Editing a minibinder against a Proteiniclasticum thioesterase-like protein

A glutamate projects from a helix beside an exposed strand edge on the target, a fluoroacetyl-CoA-specific thioesterase-like domain-containing protein from Proteiniclasticum. Every structure and binding outcome here comes from computation, not measurement.

Target sequence: MTEKLIGLEKEFRRSVEEKDTAEMLGSGDLPVYGTPGLIAFMEYGAKECLAPYLSSEETTVGISMEMKHVRASLVGADVLLKVKITEASGKKVKFHLLAFEKEHLLGEAHHERVLVNRQKFMDKLHNS

Starting binder, 63 residues: DNKFFDVLIYRAKFDEENDELIGSVFVWEYYSKEEPSEEEQEKIVAKARAIAEELYDKLFKNQ

Co-folded model of the target and the binder:
Amino acid sequence: MTEKLIGLEKEFRRSVEEKDTAEMLGSGDLPVYGTPGLIAFMEYGAKECLAPYLSSEETTVGISMEMKHVRASLVGADVLLKVKITEASGKKVKFHLLAFEKEHLLGEAHHERVLVNRQKFMDKLHNS
Amino acid sequence: DNKFFDVLIYRAKFDEENDELIGSVFVWEYYSKEEPSEEEQEKIVAKARAIAEELYDKLFKNQ
């Protein structure tokens, strides 16, 4: 990954759907945005932030996350995810991620992804 | 009140030479009734991070 990516910022927006709730994901009993749902959105944003700079044979996989989720959201809430690349060298990229509903912080994460060749990665899993 | 506090940390062992994901460790800490202060949050995160690092070392370091 080229150092030119450091400081790149992108935003993503998504509404909370029933499939993303704690009750539907099985992580809780309430119809509120589940922490796994927010993590999935955070990883989506980080992955998509890099996608325009990769060939069709490449993708990234997450290798670390340190995340806190601090506010509940109802189905239909509009979530703004801010993605910033904080480090980029070799095959590794680090991100700072912030998620908001309106002016309210929902969560914050530090996340790392690694560049892989799609077929090579999948072949290793099939032969393991 | 819409406030609560979850911390989730994972660390994966990735073999860069072979583009291979070996495994991962995962720590999840959940508070549902009372939001910790910012100072308490930092302590909770630091403890969870330390647990994740200890588990990673136990599982993936040669012994």

That glutamate is E43, and it hydrogen-bonds to binder Y10. The binder's first strand and the loop before it pair, backbone to backbone, with the target from I63 to A72, while its helix faces target E66 and K68. Each mutant is compared with the parent sequence, meaning the best design so far. Edited residues always belong to the binder.

1. With F5→M, D6→N and R49→E, the mutant ranks worse. M5 keeps the loop against target K68 but loses V70, while N6 preserves the strand's hydrogen bond to target T35. On the helix, E49 replaces a salt bridge to target E66 with a like charge, a plausible source of repulsion. Binder R11 also loses its salt bridge to E66.

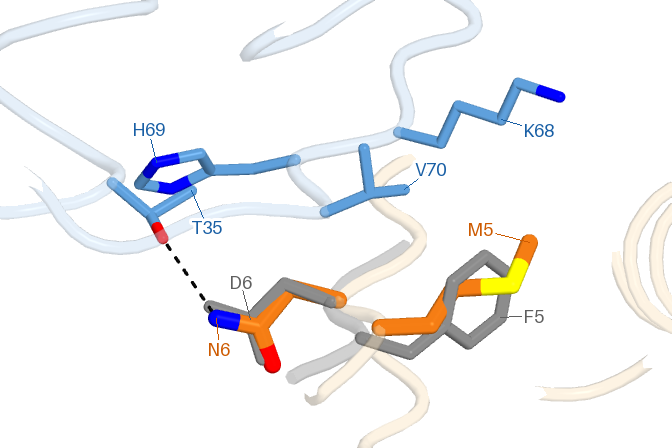
D6→N and F5→M near target T35, K68, H69 and V70, with old side chains gray, new ones orange and target residues blue. In every panel, a dashed line is a polar contact in that particular model; the text goes by what most predictions agree on, which may be fewer bonds.

2. D6→N, L8→K and Y10→W give a predicted loss. N6 again keeps its hydrogen bonds. K8 touches more of the target but brings a charge beside nonpolar I39 and M67. W10 still covers target G62 through M65, yet lacks the hydroxyl that bonded to E43. Either change could be costly, as could binder R11 letting go of target M65 and E66.

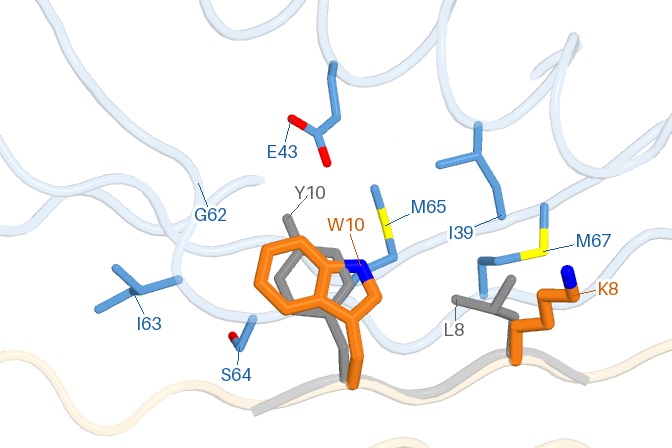
Y10→W and L8→K beside target I39, E43, G62 to M65 and M67.

3. The mutant carrying F14→Y, E35→L and R49→V ranks better. Y14, on the first strand, keeps an aromatic ring against target I63, V114 and V116. Loop residue 35, previously without a steady partner, now meets target V70 with a suitably nonpolar leucine. V49 trades the salt bridge with target E66 for simple packing, and binder R11 adds a hydrogen bond to target S64. No edit can be credited alone, and all three enter the parent sequence.

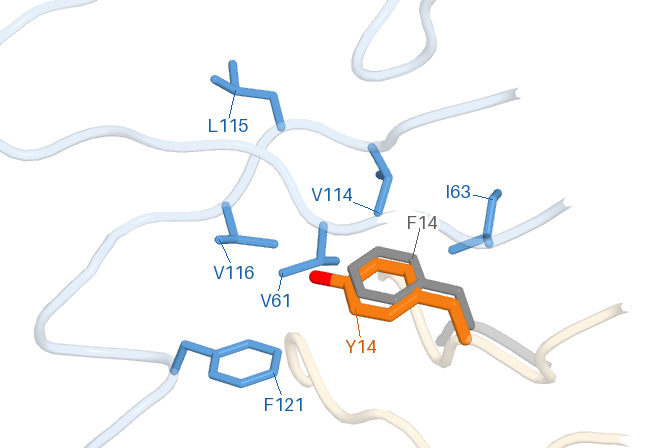
F14→Y among target V61, I63, V114, L115, V116 and F121.

4. Y10→A, V49→R and E54→A make a far poorer predicted binder. A10 keeps the backbone pairing with target M65 but gives up both the ring's broad contact and the bond to E43, which is the likeliest cause. R49 restores its salt bridge to target E66 without rescuing the mutant. Helix position 54 has no steady target contact in either form.

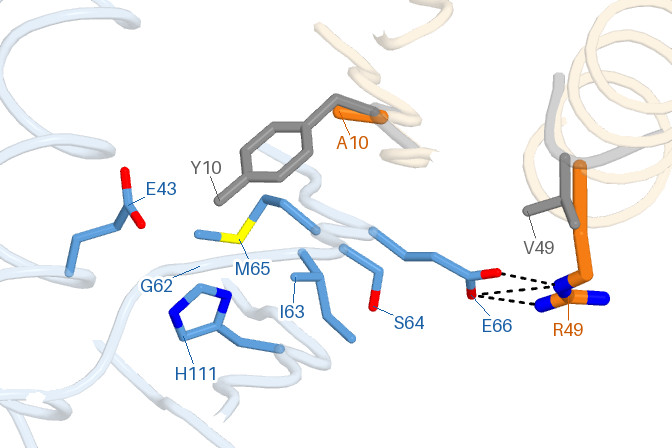
Y10→A and V49→R with target E43, G62 to E66 and H111.

5. Combining F4→E, V7→T and R11→W brings a large predicted loss. The model cannot place this binder reliably, so only the old contacts offer clues. F4 lay against target H69, R71 and A72, V7 grazed M67 and K68, and R11 bonded to S64, M65 and E66. Glutamate cannot supply F4's aromatic surface, nor tryptophan R11's charge.

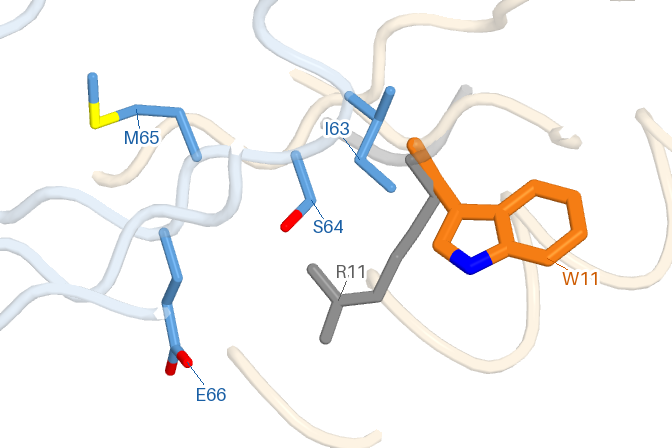
R11→W near target I63, S64, M65 and E66.

6. After K3→L, V45→I and I51→K, the binder is more likely to bind, by the model. None of these positions had a steady partner. Now loop residue L3 rests on target R71 and helix residue I45 on target K68, probably using the hydrocarbon stems of those charged side chains. K51 stays clear. Binder N2 and F4 also regain backbone bonds to target A72 and V70, suggesting a better seated loop. All three edits are carried forward.

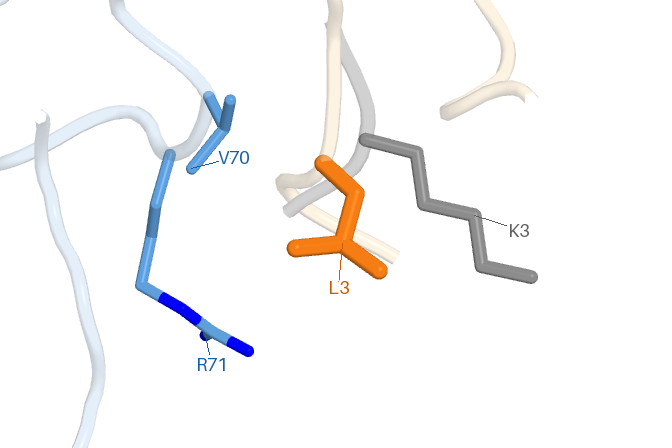
K3→L beside target V70 and R71.

7. A mutant with Y10→A, S24→G and V49→R ranks worse. Alanine again strips position 10 of its side-chain contacts, and neighboring R11 loses its hydrogen bonds to target S64 and M65. Position 24, on the second strand, has no steady partner before or after. New salt bridges, from R49 to target E66 and binder E38 to target K68, apparently cannot make up for the missing tyrosine.

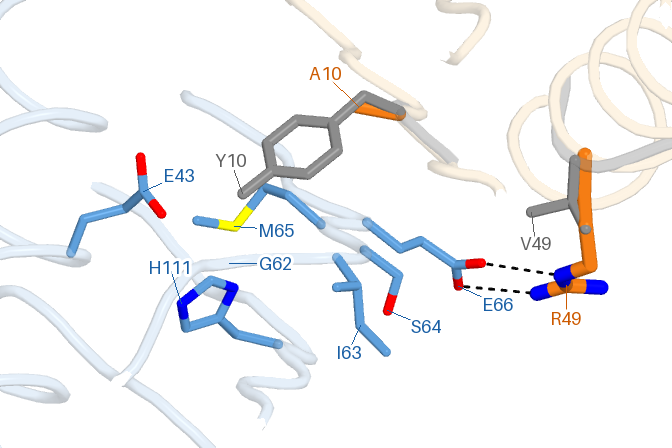
Y10→A and V49→R opposite target E43, G62 to E66 and H111.

8. N2→D, L8→F and Q41→V leave the mutant far less likely to bind, by the model. D2 loses the backbone bond to target A72, and V41, on the helix, cannot form glutamine's hydrogen bond to target K68. F8 keeps target I39 and adds contact with M67. Binder L35 also leaves target V70. The lost contacts are more obvious suspects than the new ring.

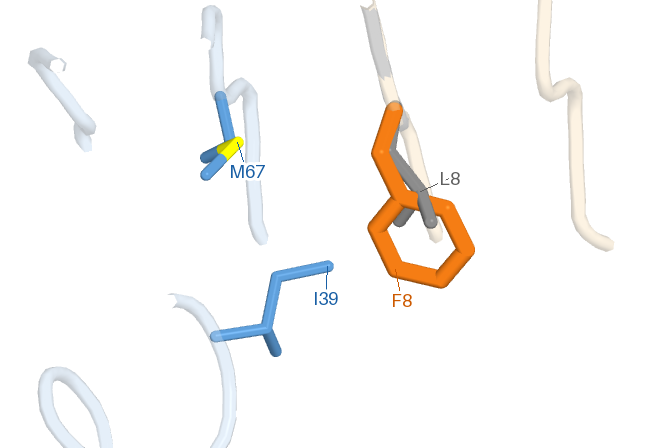
L8→F against target I39 and M67.

9. The edits L3→K, D6→T and R11→M yield a poorer predicted binder. K3 only brushes target R71, whose charge it shares. T6 keeps its backbone bond to target H69 but loses the hydrogen bond to T35. M11 lacks arginine's charge and hydrogen-bond donors, and the links to target S64, M65 and E66 disappear. Each edit removes something, so the cost may be shared.

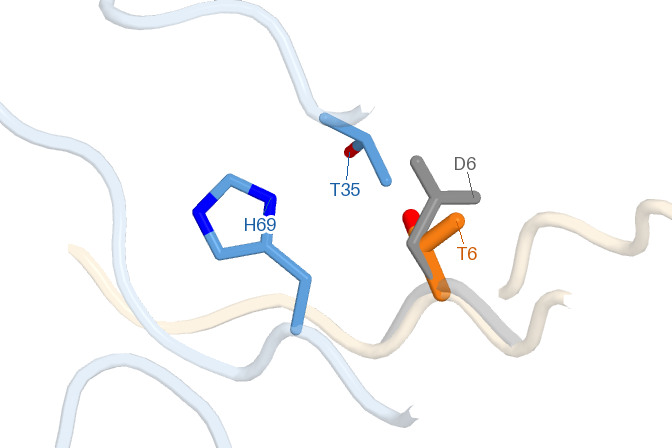
D6→T near target T35 and H69.

10. N2→D, R11→E and E20→N together rank worse. This time D2 keeps the bond to target A72 and adds a salt bridge to R71. E11, however, loses arginine's bonds and puts an acid near target E66, which probably outweighs that addition. Position 20 shifts from grazing target S128 to grazing K124.

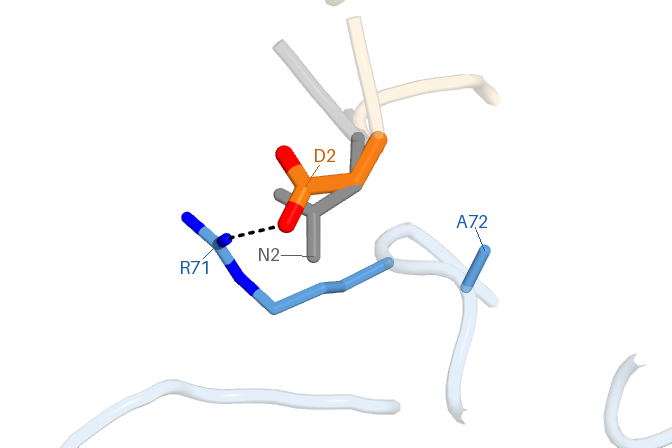
N2→D beside target R71 and A72.

11. A large predicted loss follows F4→V, Y10→W and A12→F. The smaller V4 gives up close contact with target H69 through A72, along with the backbone bond to V70. W10 reaches target H111 and touches E43 without hydrogen-bonding to it. F12 adds bulk but no partner beyond target I63. Larger rings in the strand seem not to offset a loosened loop and a lost polar bond.

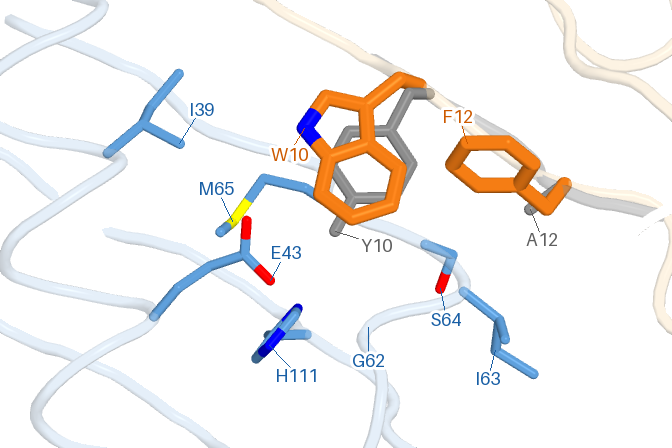
Y10→W and A12→F with target I39, E43, G62 to M65 and H111.

12. With F5→Y, R11→E and L21→M, the mutant ranks far worse. Y5 keeps phenylalanine's contacts with target K68 and V70. E11 again forfeits the bonds to target S64, M65 and E66. On the second strand, M21 only skims target F121, where leucine sat firmly. Losing this nonpolar contact may compound the charge reversal.

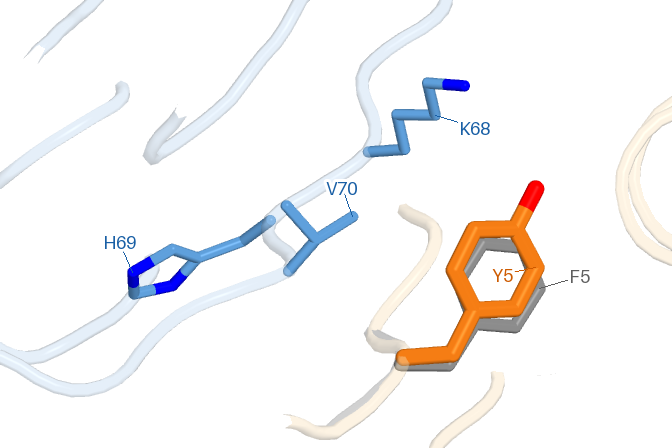
F5→Y near target K68, H69 and V70.

13. L3→K, D6→T and W28→S make binding less likely, by the model. K3 has no steady hold on target R71, and T6 touches target T35 without a hydrogen bond. W28 reached from the second strand to target S27, T35 and P36, a patch suited to a broad ring that serine is too short to cover.

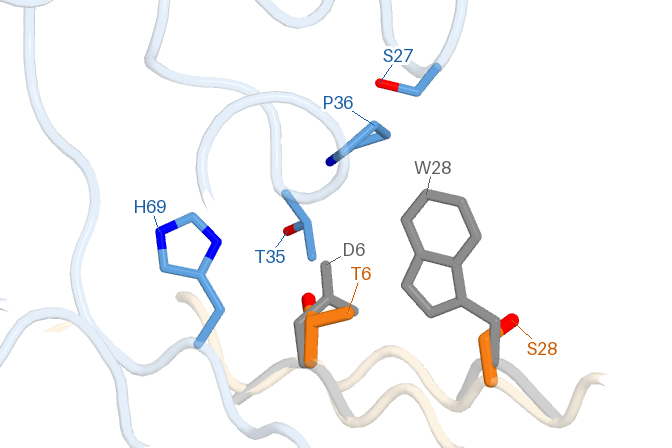
D6→T and W28→S with target S27, T35, P36 and H69.

14. The mutant bearing F5→W, Y10→F and E16→D is a poorer predicted binder. F10 still covers target G62 through M65 but loses E43, hinting that the hydroxyl matters. The loop changes too: W5 keeps target V70 but leaves K68, and binder N2, L3 and F4 each shed contact. D16 preserves its loop's salt bridge to target K92.

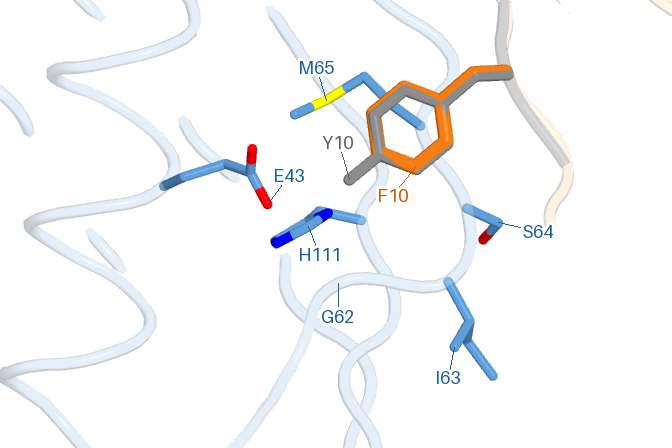
Y10→F beside target E43, G62 to M65 and H111.

15. N2→D, A12→Y and D19→Y rank far worse. No dependable arrangement of the complex emerges. In the parent sequence, N2 pairs with target A72, A12 fits against I63, and D19 forms a salt bridge with K91. Tyrosine might crowd position 12 and cannot supply position 19's charge, but the cause is unresolved.

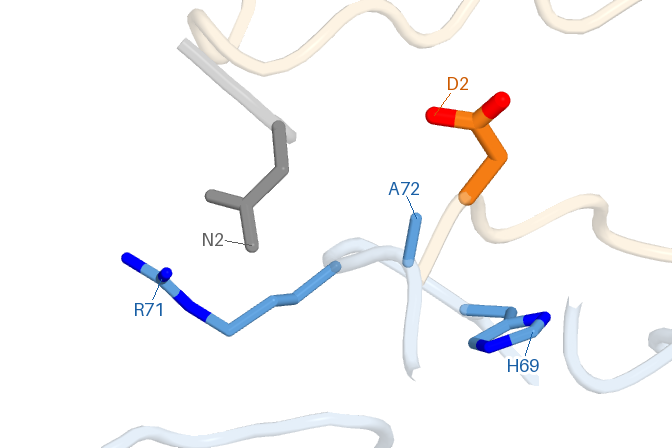
N2→D, laid onto the parent sequence's pose, near target H69, R71 and A72.

16. From L3→W, L8→F and R11→D comes a much poorer predicted binder. W3 covers target V70 and R71, although binder F4 loses its packing against V70. F8 again meets target I39 and M67. D11 is short and acidic, and makes none of arginine's bonds to target S64, M65 and E66, so it is the leading suspect.

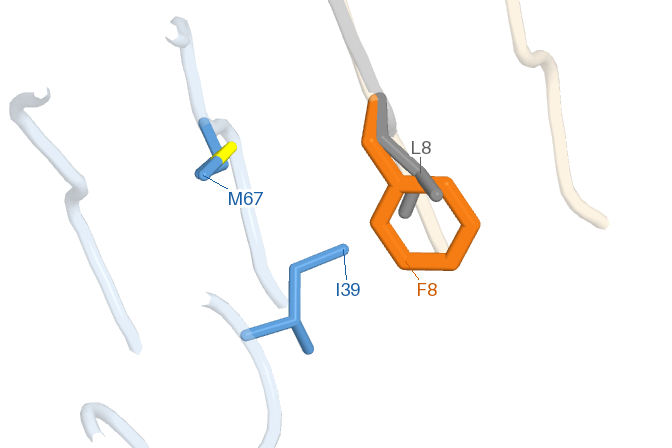
L8→F next to target I39 and M67.

17. With L8→F, L55→I and N62→K, the ranking is about the same, and the parent sequence stays. Positions 55 and 62 have no steady target contact, so F8's fit against target I39 and M67 appears tolerated, and the earlier losses with F8 probably arise from its companion edits. Binder R11 loses its hydrogen bonds to target S64 and M65 but keeps the E66 salt bridge, suggesting that its charge matters more.

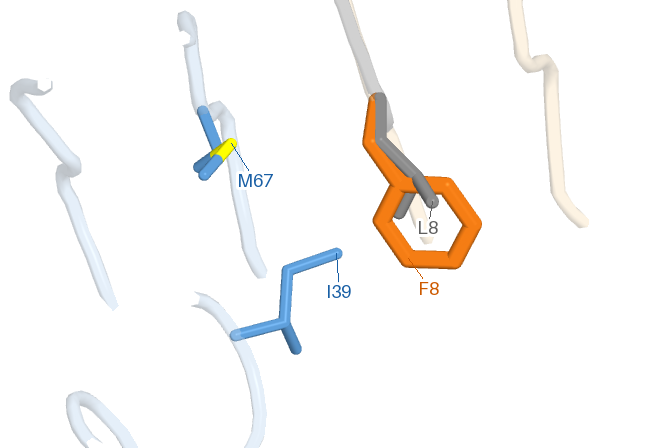
L8→F with target I39 and M67.

The best design is mutant 6, which ranks far better than the start and has a confidently predicted interface. It carries K3→L, F14→Y, E35→L, V45→I, R49→V and I51→K.

Final sequence: DNLFFDVLIYRAKYDEENDELIGSVFVWEYYSKELPSEEEQEKIIAKAVAKAEELYDKLFKNQ

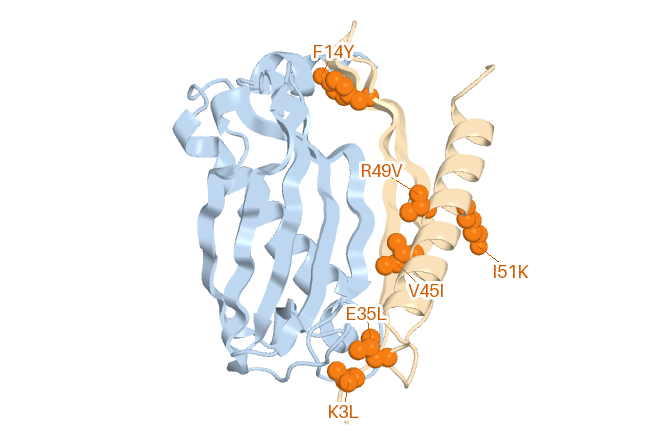
The whole final complex, with the target pale blue, the binder pale orange and side chains that differ from the start as orange spheres.

For this target, the predictions favor a binder that pairs with the backbone from I63 to A72, with tyrosine at position 10 to cover the strand and bond to target E43, and arginine at 11 facing target E66. Every mutant replacing either ranks worse, though always alongside other edits. They also favor phenylalanine at 4 and 5 in the loop, aspartate at 6 for target T35, leucine or phenylalanine at 8, alanine at 12 and an aromatic ring at 14. Around this core, the favored design uses nonpolar side chains: L3 on target R71, L21 on F121, W28 on P36, L35 on V70, I45 on K68 and V49 on E66. It also keeps binder Q41 bonded to target K68, and acids at 16 and 19 for target K92 and K91.

The predictions argue against acids near target E66, large rings at binder position 12, and shrinking the aromatics at 4, 10 or 28. Extra salt bridges at the margins do not appear to repay contacts lost along the central strand.